Biochemist: The target is a HotDog ACOT-type domain-containing protein from Bacillota: MVTLKDEISSQENMEQWMSQLGHPENPISNKGVLVRLQPQFVSCDFEKRENCIAFEALPWEQNPGGTLHGGIIITCFDVAFGLTCHYYAKQHQITTVNLTTTFLKPVFLGDVVEYRVRITHLGRTLVSMMAEGHVNRKGKDVLIGTATATFMKLDKTFDHPI

The starting minibinder is: GYTPAQKKEFFVQWVKEVVEQLKKMLKYAKKIGASEKKIKMISDNYNKFKKLYKEVKDMPVEEFDKNYKKLRKEQRKLVEEYRKIFQ

In silico complex, binder last:
Amino acid sequence: MVTLKDEISSQENMEQWMSQLGHPENPISNKGVLVRLQPQFVSCDFEKRENCIAFEALPWEQNPGGTLHGGIIITCFDVAFGLTCHYYAKQHQITTVNLTTTFLKPVFLGDVVEYRVRITHLGRTLVSMMAEGHVNRKGKDVLIGTATATFMKLDKTFDHPI
Amino acid sequence: GYTPAQKKEFFVQWVKEVVEQLKKMLKYAKKIGASEKKIKMISDNYNKFKKLYKEVKDMPVEEFDKNYKKLRKEQRKLVEEYRKIFQ
């Protein structure tokens, strides 16, 4: 498995690191909230600082009316932002400073939502991003929500390679 | 990516949870006197998901992996019927 310890940065390296999402030995995704959401790497563009993470709407995530809980959508945005930010922050710890979400259309059980992330500012300390959530329904691309976020890159690094 | 074993675990748990949800929905629909059409819709979906659950819960990982696309297609078909319950 590749890690962010070496600070290598390229399209191929980003694809390799993101492709490890879900691997049992991957410390980013092998426990906690992330593993419960079952994130799936879709694609990335290193030069444009873009990333796409998908999540399937799972049965435990539903409101009583059969739609996906808004808080889950927010959490999926936060995870997608965090994974994207991690790649550019390397071994530094990161934390969410703010996250604002607009819900546009409901998400239903079995929908696969693609969270398409773009870094809008990559600073020394602050990373600003925006994202859109998209679902394919019967061949039609549906925008279900949008989000913006700012993350902080901390001086502290992880004790173990990520 | 996820391993075949992880994919099976996710699929089985997913189906199990929907089966339990449908069981509760059916019980509630009967209790409140929902229409015969609504009760049949829920009951049919419940029985189909329960059959899928029984098929996969003890399936060897290797067999699950070979049939993954077919099982996912069946799951999606049953999800389409499930969604109609809420319409």

Structural biologist: All structures and outcomes here are computed predictions, with no binding measurements behind them.

Biochemist: Binder Q6 hydrogen-bonds to the target's G22 backbone and touches its P24, while binder E17 rests on target P59. Weaker or stronger with Q6L+E17D?

Structural biologist: Neither, as predicted, so the parent stays. L6 loses the hydrogen bond and only grazes G22, while D17 still reaches P59. That bond seems dispensable here.

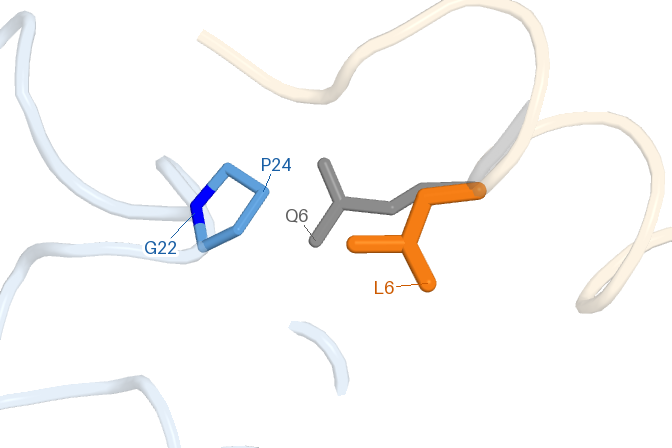
Q6L near target G22 and P24, with the old side chain gray, the new one orange and target residues blue. Only one of the repeated predictions is pictured each time, with dashes for its possible hydrogen bonds; the description keeps to bonds found in a majority of the models.

Biochemist: Binder F86 lies against target G65 and G66. Would E17G+F86L bind better or worse than the parent?

Structural biologist: Far worse, by prediction. G17 hardly reaches target P59, and L86 only skims the glycines. Either loss of packing could matter, and glycine may also loosen the first helix.

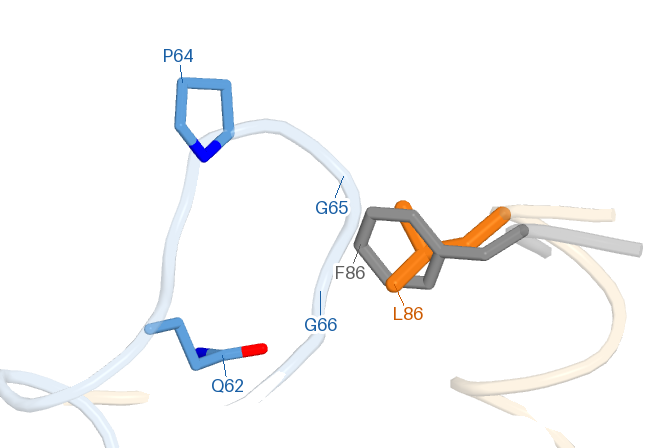
F86L beside target G65 and G66.

Biochemist: Binder R83 touches target F108, hydrogen-bonds to L109's backbone and forms a salt bridge with D111. What does E17D+R83I do to the complex?

Structural biologist: It is predicted to weaken it. D17 keeps its contact, but I83 merely brushes F108 and L109. Since E17D was tolerated earlier, I suspect the loss of arginine's polar bonds.

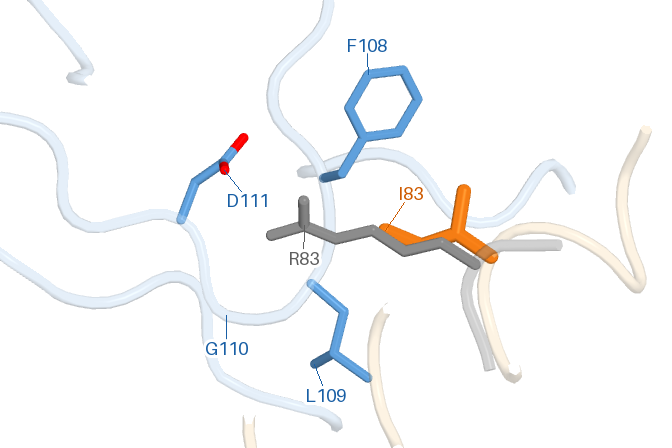
R83I near target F108, L109 and D111.

Biochemist: Binder Y2 nestles against target G22, Q38 and P39, hydrogen-bonding to P39's backbone. Weaker or stronger with Y2D?

Structural biologist: Much weaker in the model. D2 finds no lasting contact, and binder G1, T3 and W14 lose interactions too. The tyrosine probably anchors the N-terminal loop.

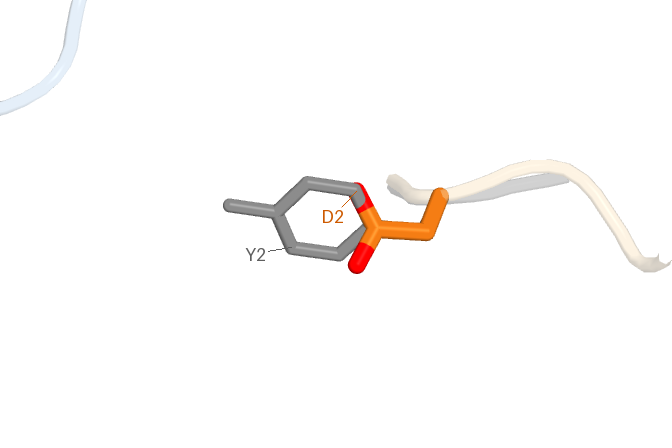
Y2D, with the old binder laid onto the new pose and no target residue close enough to draw.

Biochemist: Binder G1 makes backbone hydrogen bonds with target S19 and L21, and binder F10 touches target Q38. Should I expect better or worse binding from G1L+F10M?

Structural biologist: Expect about the same. M10 keeps Q38, L1 trades its bonds for glancing contacts, and binder T3 and V18 lose their packing. Those interactions appear negotiable.

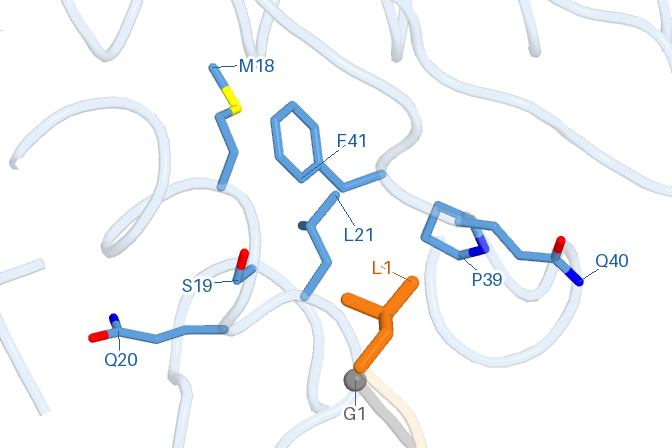
G1L near target S19, Q20, L21 and F41.

Biochemist: What does F86Y, at the ring covering target G65 and G66, do to the complex's strength?

Structural biologist: Nothing notable is predicted. Y86 covers both glycines too. Glycine leaves the backbone exposed, which probably suits either flat ring.

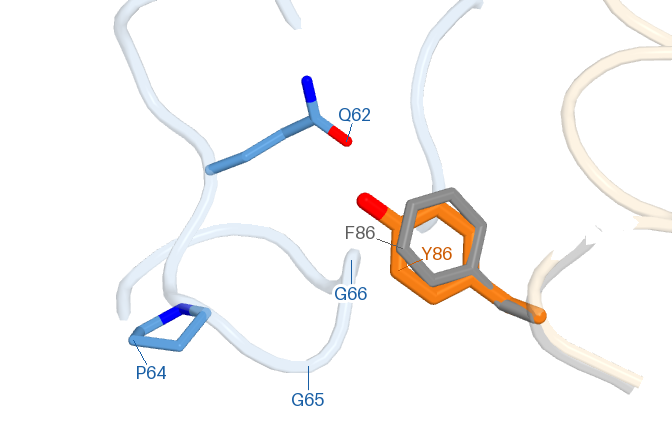
F86Y beside target G65 and G66.

Biochemist: Binder R72 forms a salt bridge with target E56, and binder F10 meets target Q38. Weaker or stronger with F10Y+R72Y?

Structural biologist: Weaker, as modelled. Y10 adds a hydrogen bond to Q38, but Y72 has no stable partner. The binder shifts, gaining contacts around target Q62, N63 and G66 while loosening its N-terminus. The missing salt bridge may contribute.

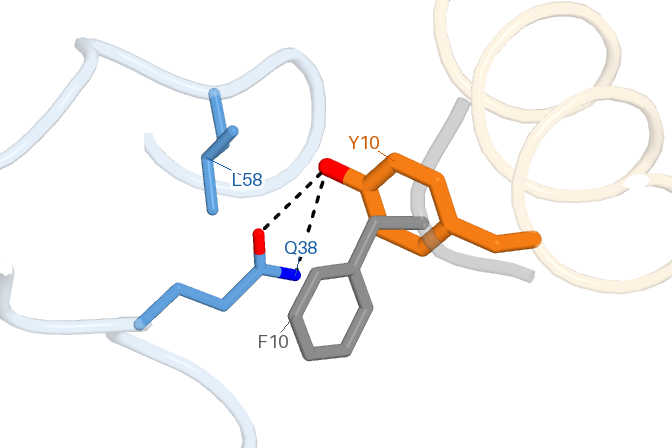
F10Y near target Q38 and L58.

Biochemist: At those same contacts, does F10L+R72L bind better or worse?

Structural biologist: Worse; predicted binding drops. L10 scarcely reaches target Q38, L72 disengages, and binder Y2, W14 and Q21 lose contacts. Both variants lack the salt bridge, though neither isolates its role.

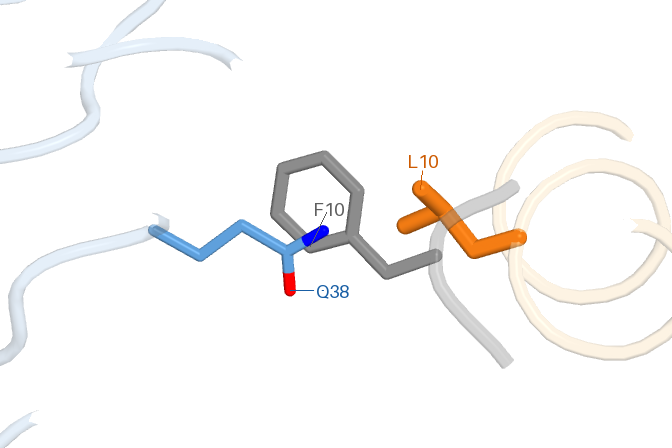
F10L beside target Q38.

Biochemist: Q6E+R72P alters the residues meeting target G22, P24 and E56. What happens to the complex?

Structural biologist: It weakens greatly in the prediction. No reliable pose emerges, so contacts cannot explain it. Proline might disrupt the binder's third helix, besides removing the positive charge.

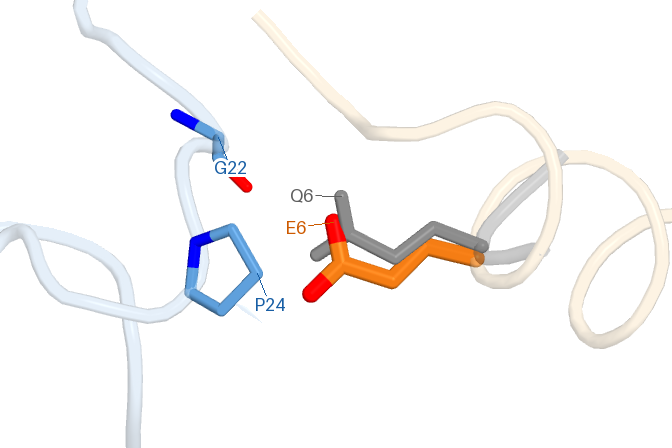
Q6E near target G22 and P24, with the variant laid onto the parent's pose.

Biochemist: Weaker or stronger with R83M, replacing the arginine that engages target F108, L109 and D111?

Structural biologist: Far weaker, computationally. M83 lies against target G66 and F108 but makes neither the hydrogen bond nor the salt bridge. As with isoleucine, a nonpolar chain apparently cannot substitute for them.

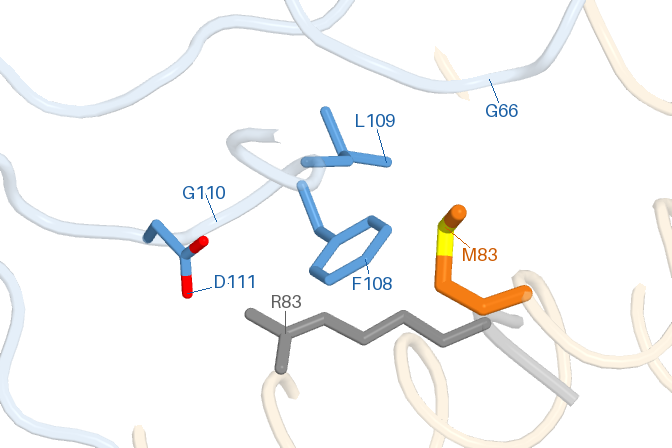
R83M among target G66, F108, L109 and D111.

Biochemist: Binder E17 rests on target P59. If I order E17R, should it bind better or worse?

Structural biologist: Much worse, the model says. R17 still touches P59, but binder Y82 loses its hydrogen bond to target Q62. Since aspartate was tolerated, charge reversal may be responsible, though the local contacts don't show why.

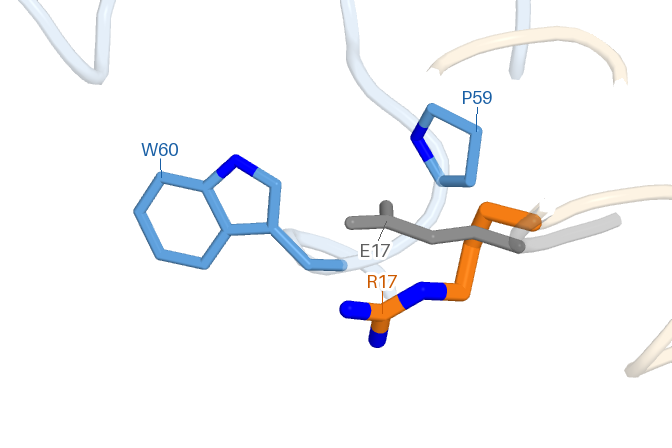
E17R near target P59 and W60.

Biochemist: Binder Y82 hydrogen-bonds to target Q62 and touches L109; binder G1 pairs with the backbone of target S19 and L21. What does G1W+Y82F do?

Structural biologist: It weakens the modelled complex. W1 leans on S19, and F82 on Q62 and L109, without those hydrogen bonds. Binder Q21 also loses its bond to target P59. Either change could be responsible.

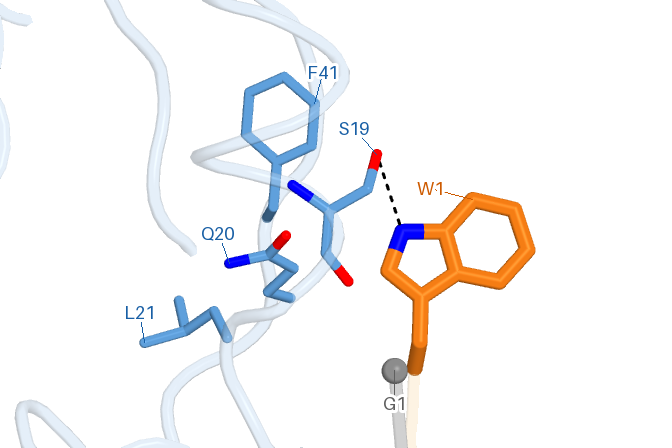
G1W near target S19 and L21.

Biochemist: Binder T3 touches target P24, and binder Q21 hydrogen-bonds to target Q62 and P59's backbone. Weaker or stronger with T3N+Q21I?

Structural biologist: Stronger by prediction, and this becomes the parent. N3 only grazes P24, I21 packs against P59, and binder E17 gains target W60. Covering proline's nonpolar ring may be worth more than hydrogen bonds that compete with water.

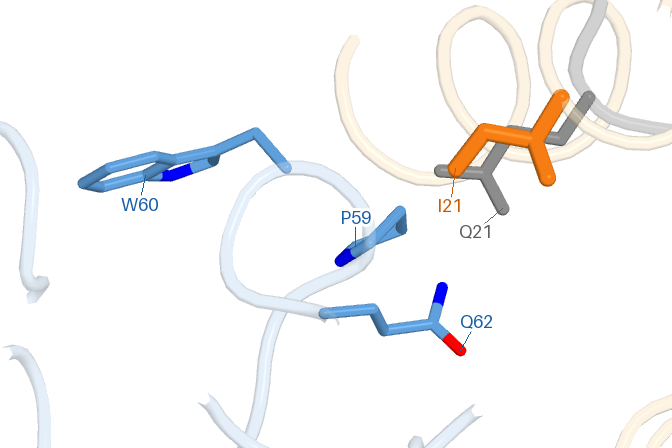
Q21I near target P59, W60 and Q62.

Biochemist: Y2H+N3Q changes the tyrosine on target G22, Q38 and P39, and the asparagine grazing P24. Better or worse than this parent?

Structural biologist: Worse; computed binding drops sharply. H2 meets target G22 and Q40 but lacks the P39 bond. Binder Q3 and Q6 lose touch with P24, although binder W14 gains a hydrogen bond to target E56. Histidine probably cannot match tyrosine's reach, but its effect isn't isolated.

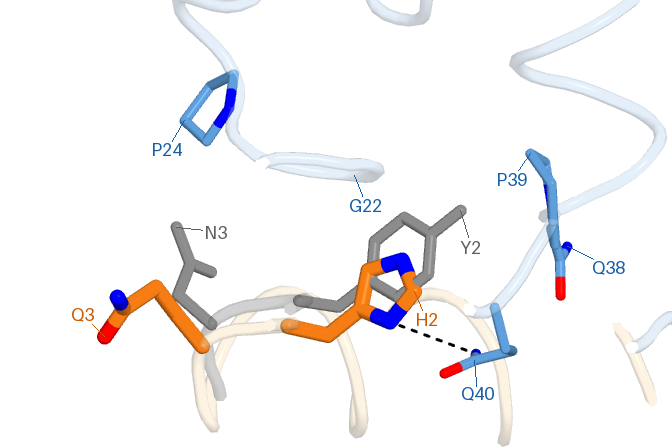
Y2H+N3Q near target G22, P24, Q38, P39 and Q40.

Biochemist: Binder W14 sits against target L58, P59 and L109. What does W14F do to the complex?

Structural biologist: It strengthens it in the model and is carried into the parent. F14 keeps those contacts, and binder V79 now reaches L109. The smaller ring may let the helices settle more closely on this hydrophobic patch.

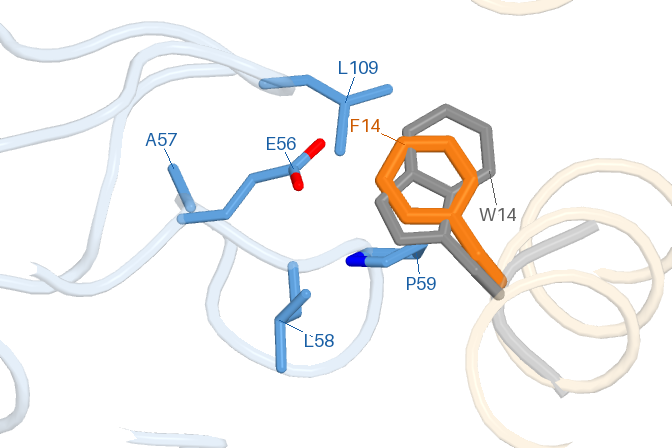
W14F among target L58, P59 and L109.

Biochemist: Binder F86 still covers target G65 and G66. Weaker or stronger with F86Y on this parent?

Structural biologist: Neither, according to the prediction. Y86 preserves that packing, so the hydroxyl again seems to add little.

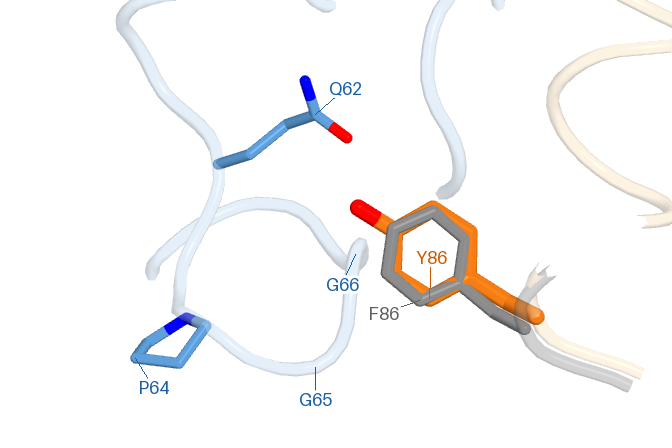
F86Y near target P64, G65 and G66.

Biochemist: F10Y+Y82R alters the rings on target Q38 and on Q62 and L109, respectively. Better or worse?

Structural biologist: Worse binding is predicted. Y10 keeps Q38 and R82 keeps L109, but the latter loses Q62. Both replacements of Y82 forfeit that hydrogen bond, suggesting it matters, although each comes with another change.

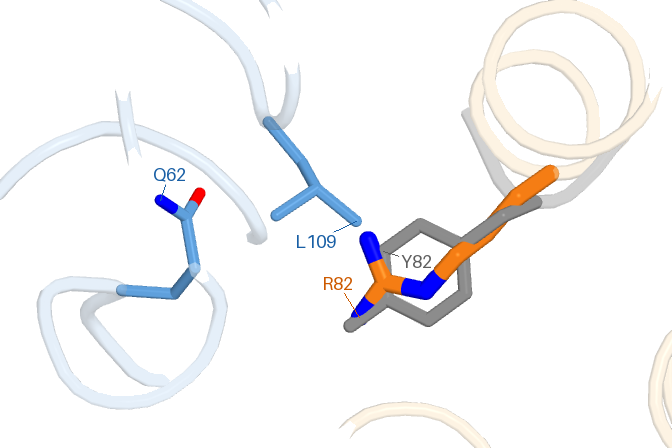
Y82R near target Q62 and L109.

Biochemist: Binder N3 brushes target P24. What does reverting it with N3T do to the complex?

Structural biologist: Nothing notable in the model, so N3 stays. T3 makes similarly faint contact, which suggests that Q21I supplied the earlier gain.

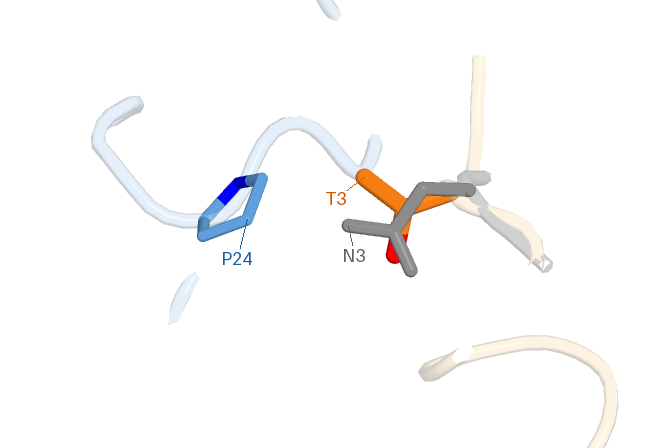
N3T beside target P24.

Biochemist: Which design comes out best overall?

Structural biologist: The one carrying T3N+W14F+Q21I, with a confidently modelled interface and better predicted binding than the start: GYNPAQKKEFFVQFVKEVVEILKKMLKYAKKIGASEKKIKMISDNYNKFKKLYKEVKDMPVEEFDKNYKKLRKEQRKLVEEYRKIFQ

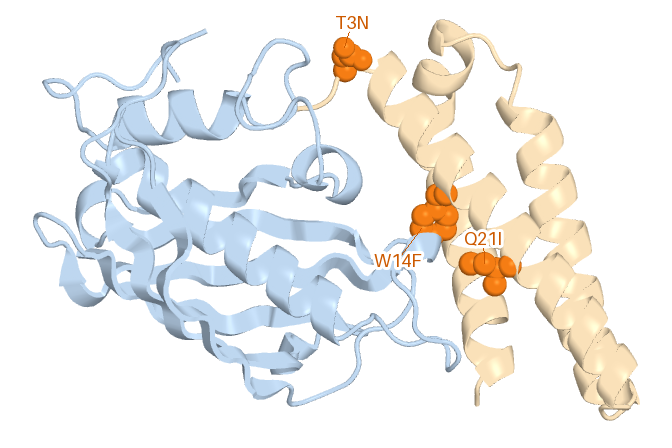
The final complex, with the target pale blue, the binder pale orange and side chains that differ from the start as orange spheres.

Biochemist: What does this target want from a binder?

Structural biologist: The predictions favor nonpolar cover over target L58, P59 and L109, supplied by binder F14 and I21 with support from V18 and V79. Around that patch, they favor specific polar partners: binder Y2 for the target's P39 backbone, binder R83 for target L109 and D111, and, less certainly, binder Y82 and R72 for target Q62 and E56. An acidic residue appears to suit binder position 17, and either phenylalanine or tyrosine suits 86, over the target's glycines. Binder positions 1, 3, 6 and 10 tolerate some variation.

The predictions argue against shrinking binder Y2, making R83 nonpolar or putting arginine at 17. Glycine at 17, proline at 72 and leucine at 86 also look risky, though each appears only in a paired change.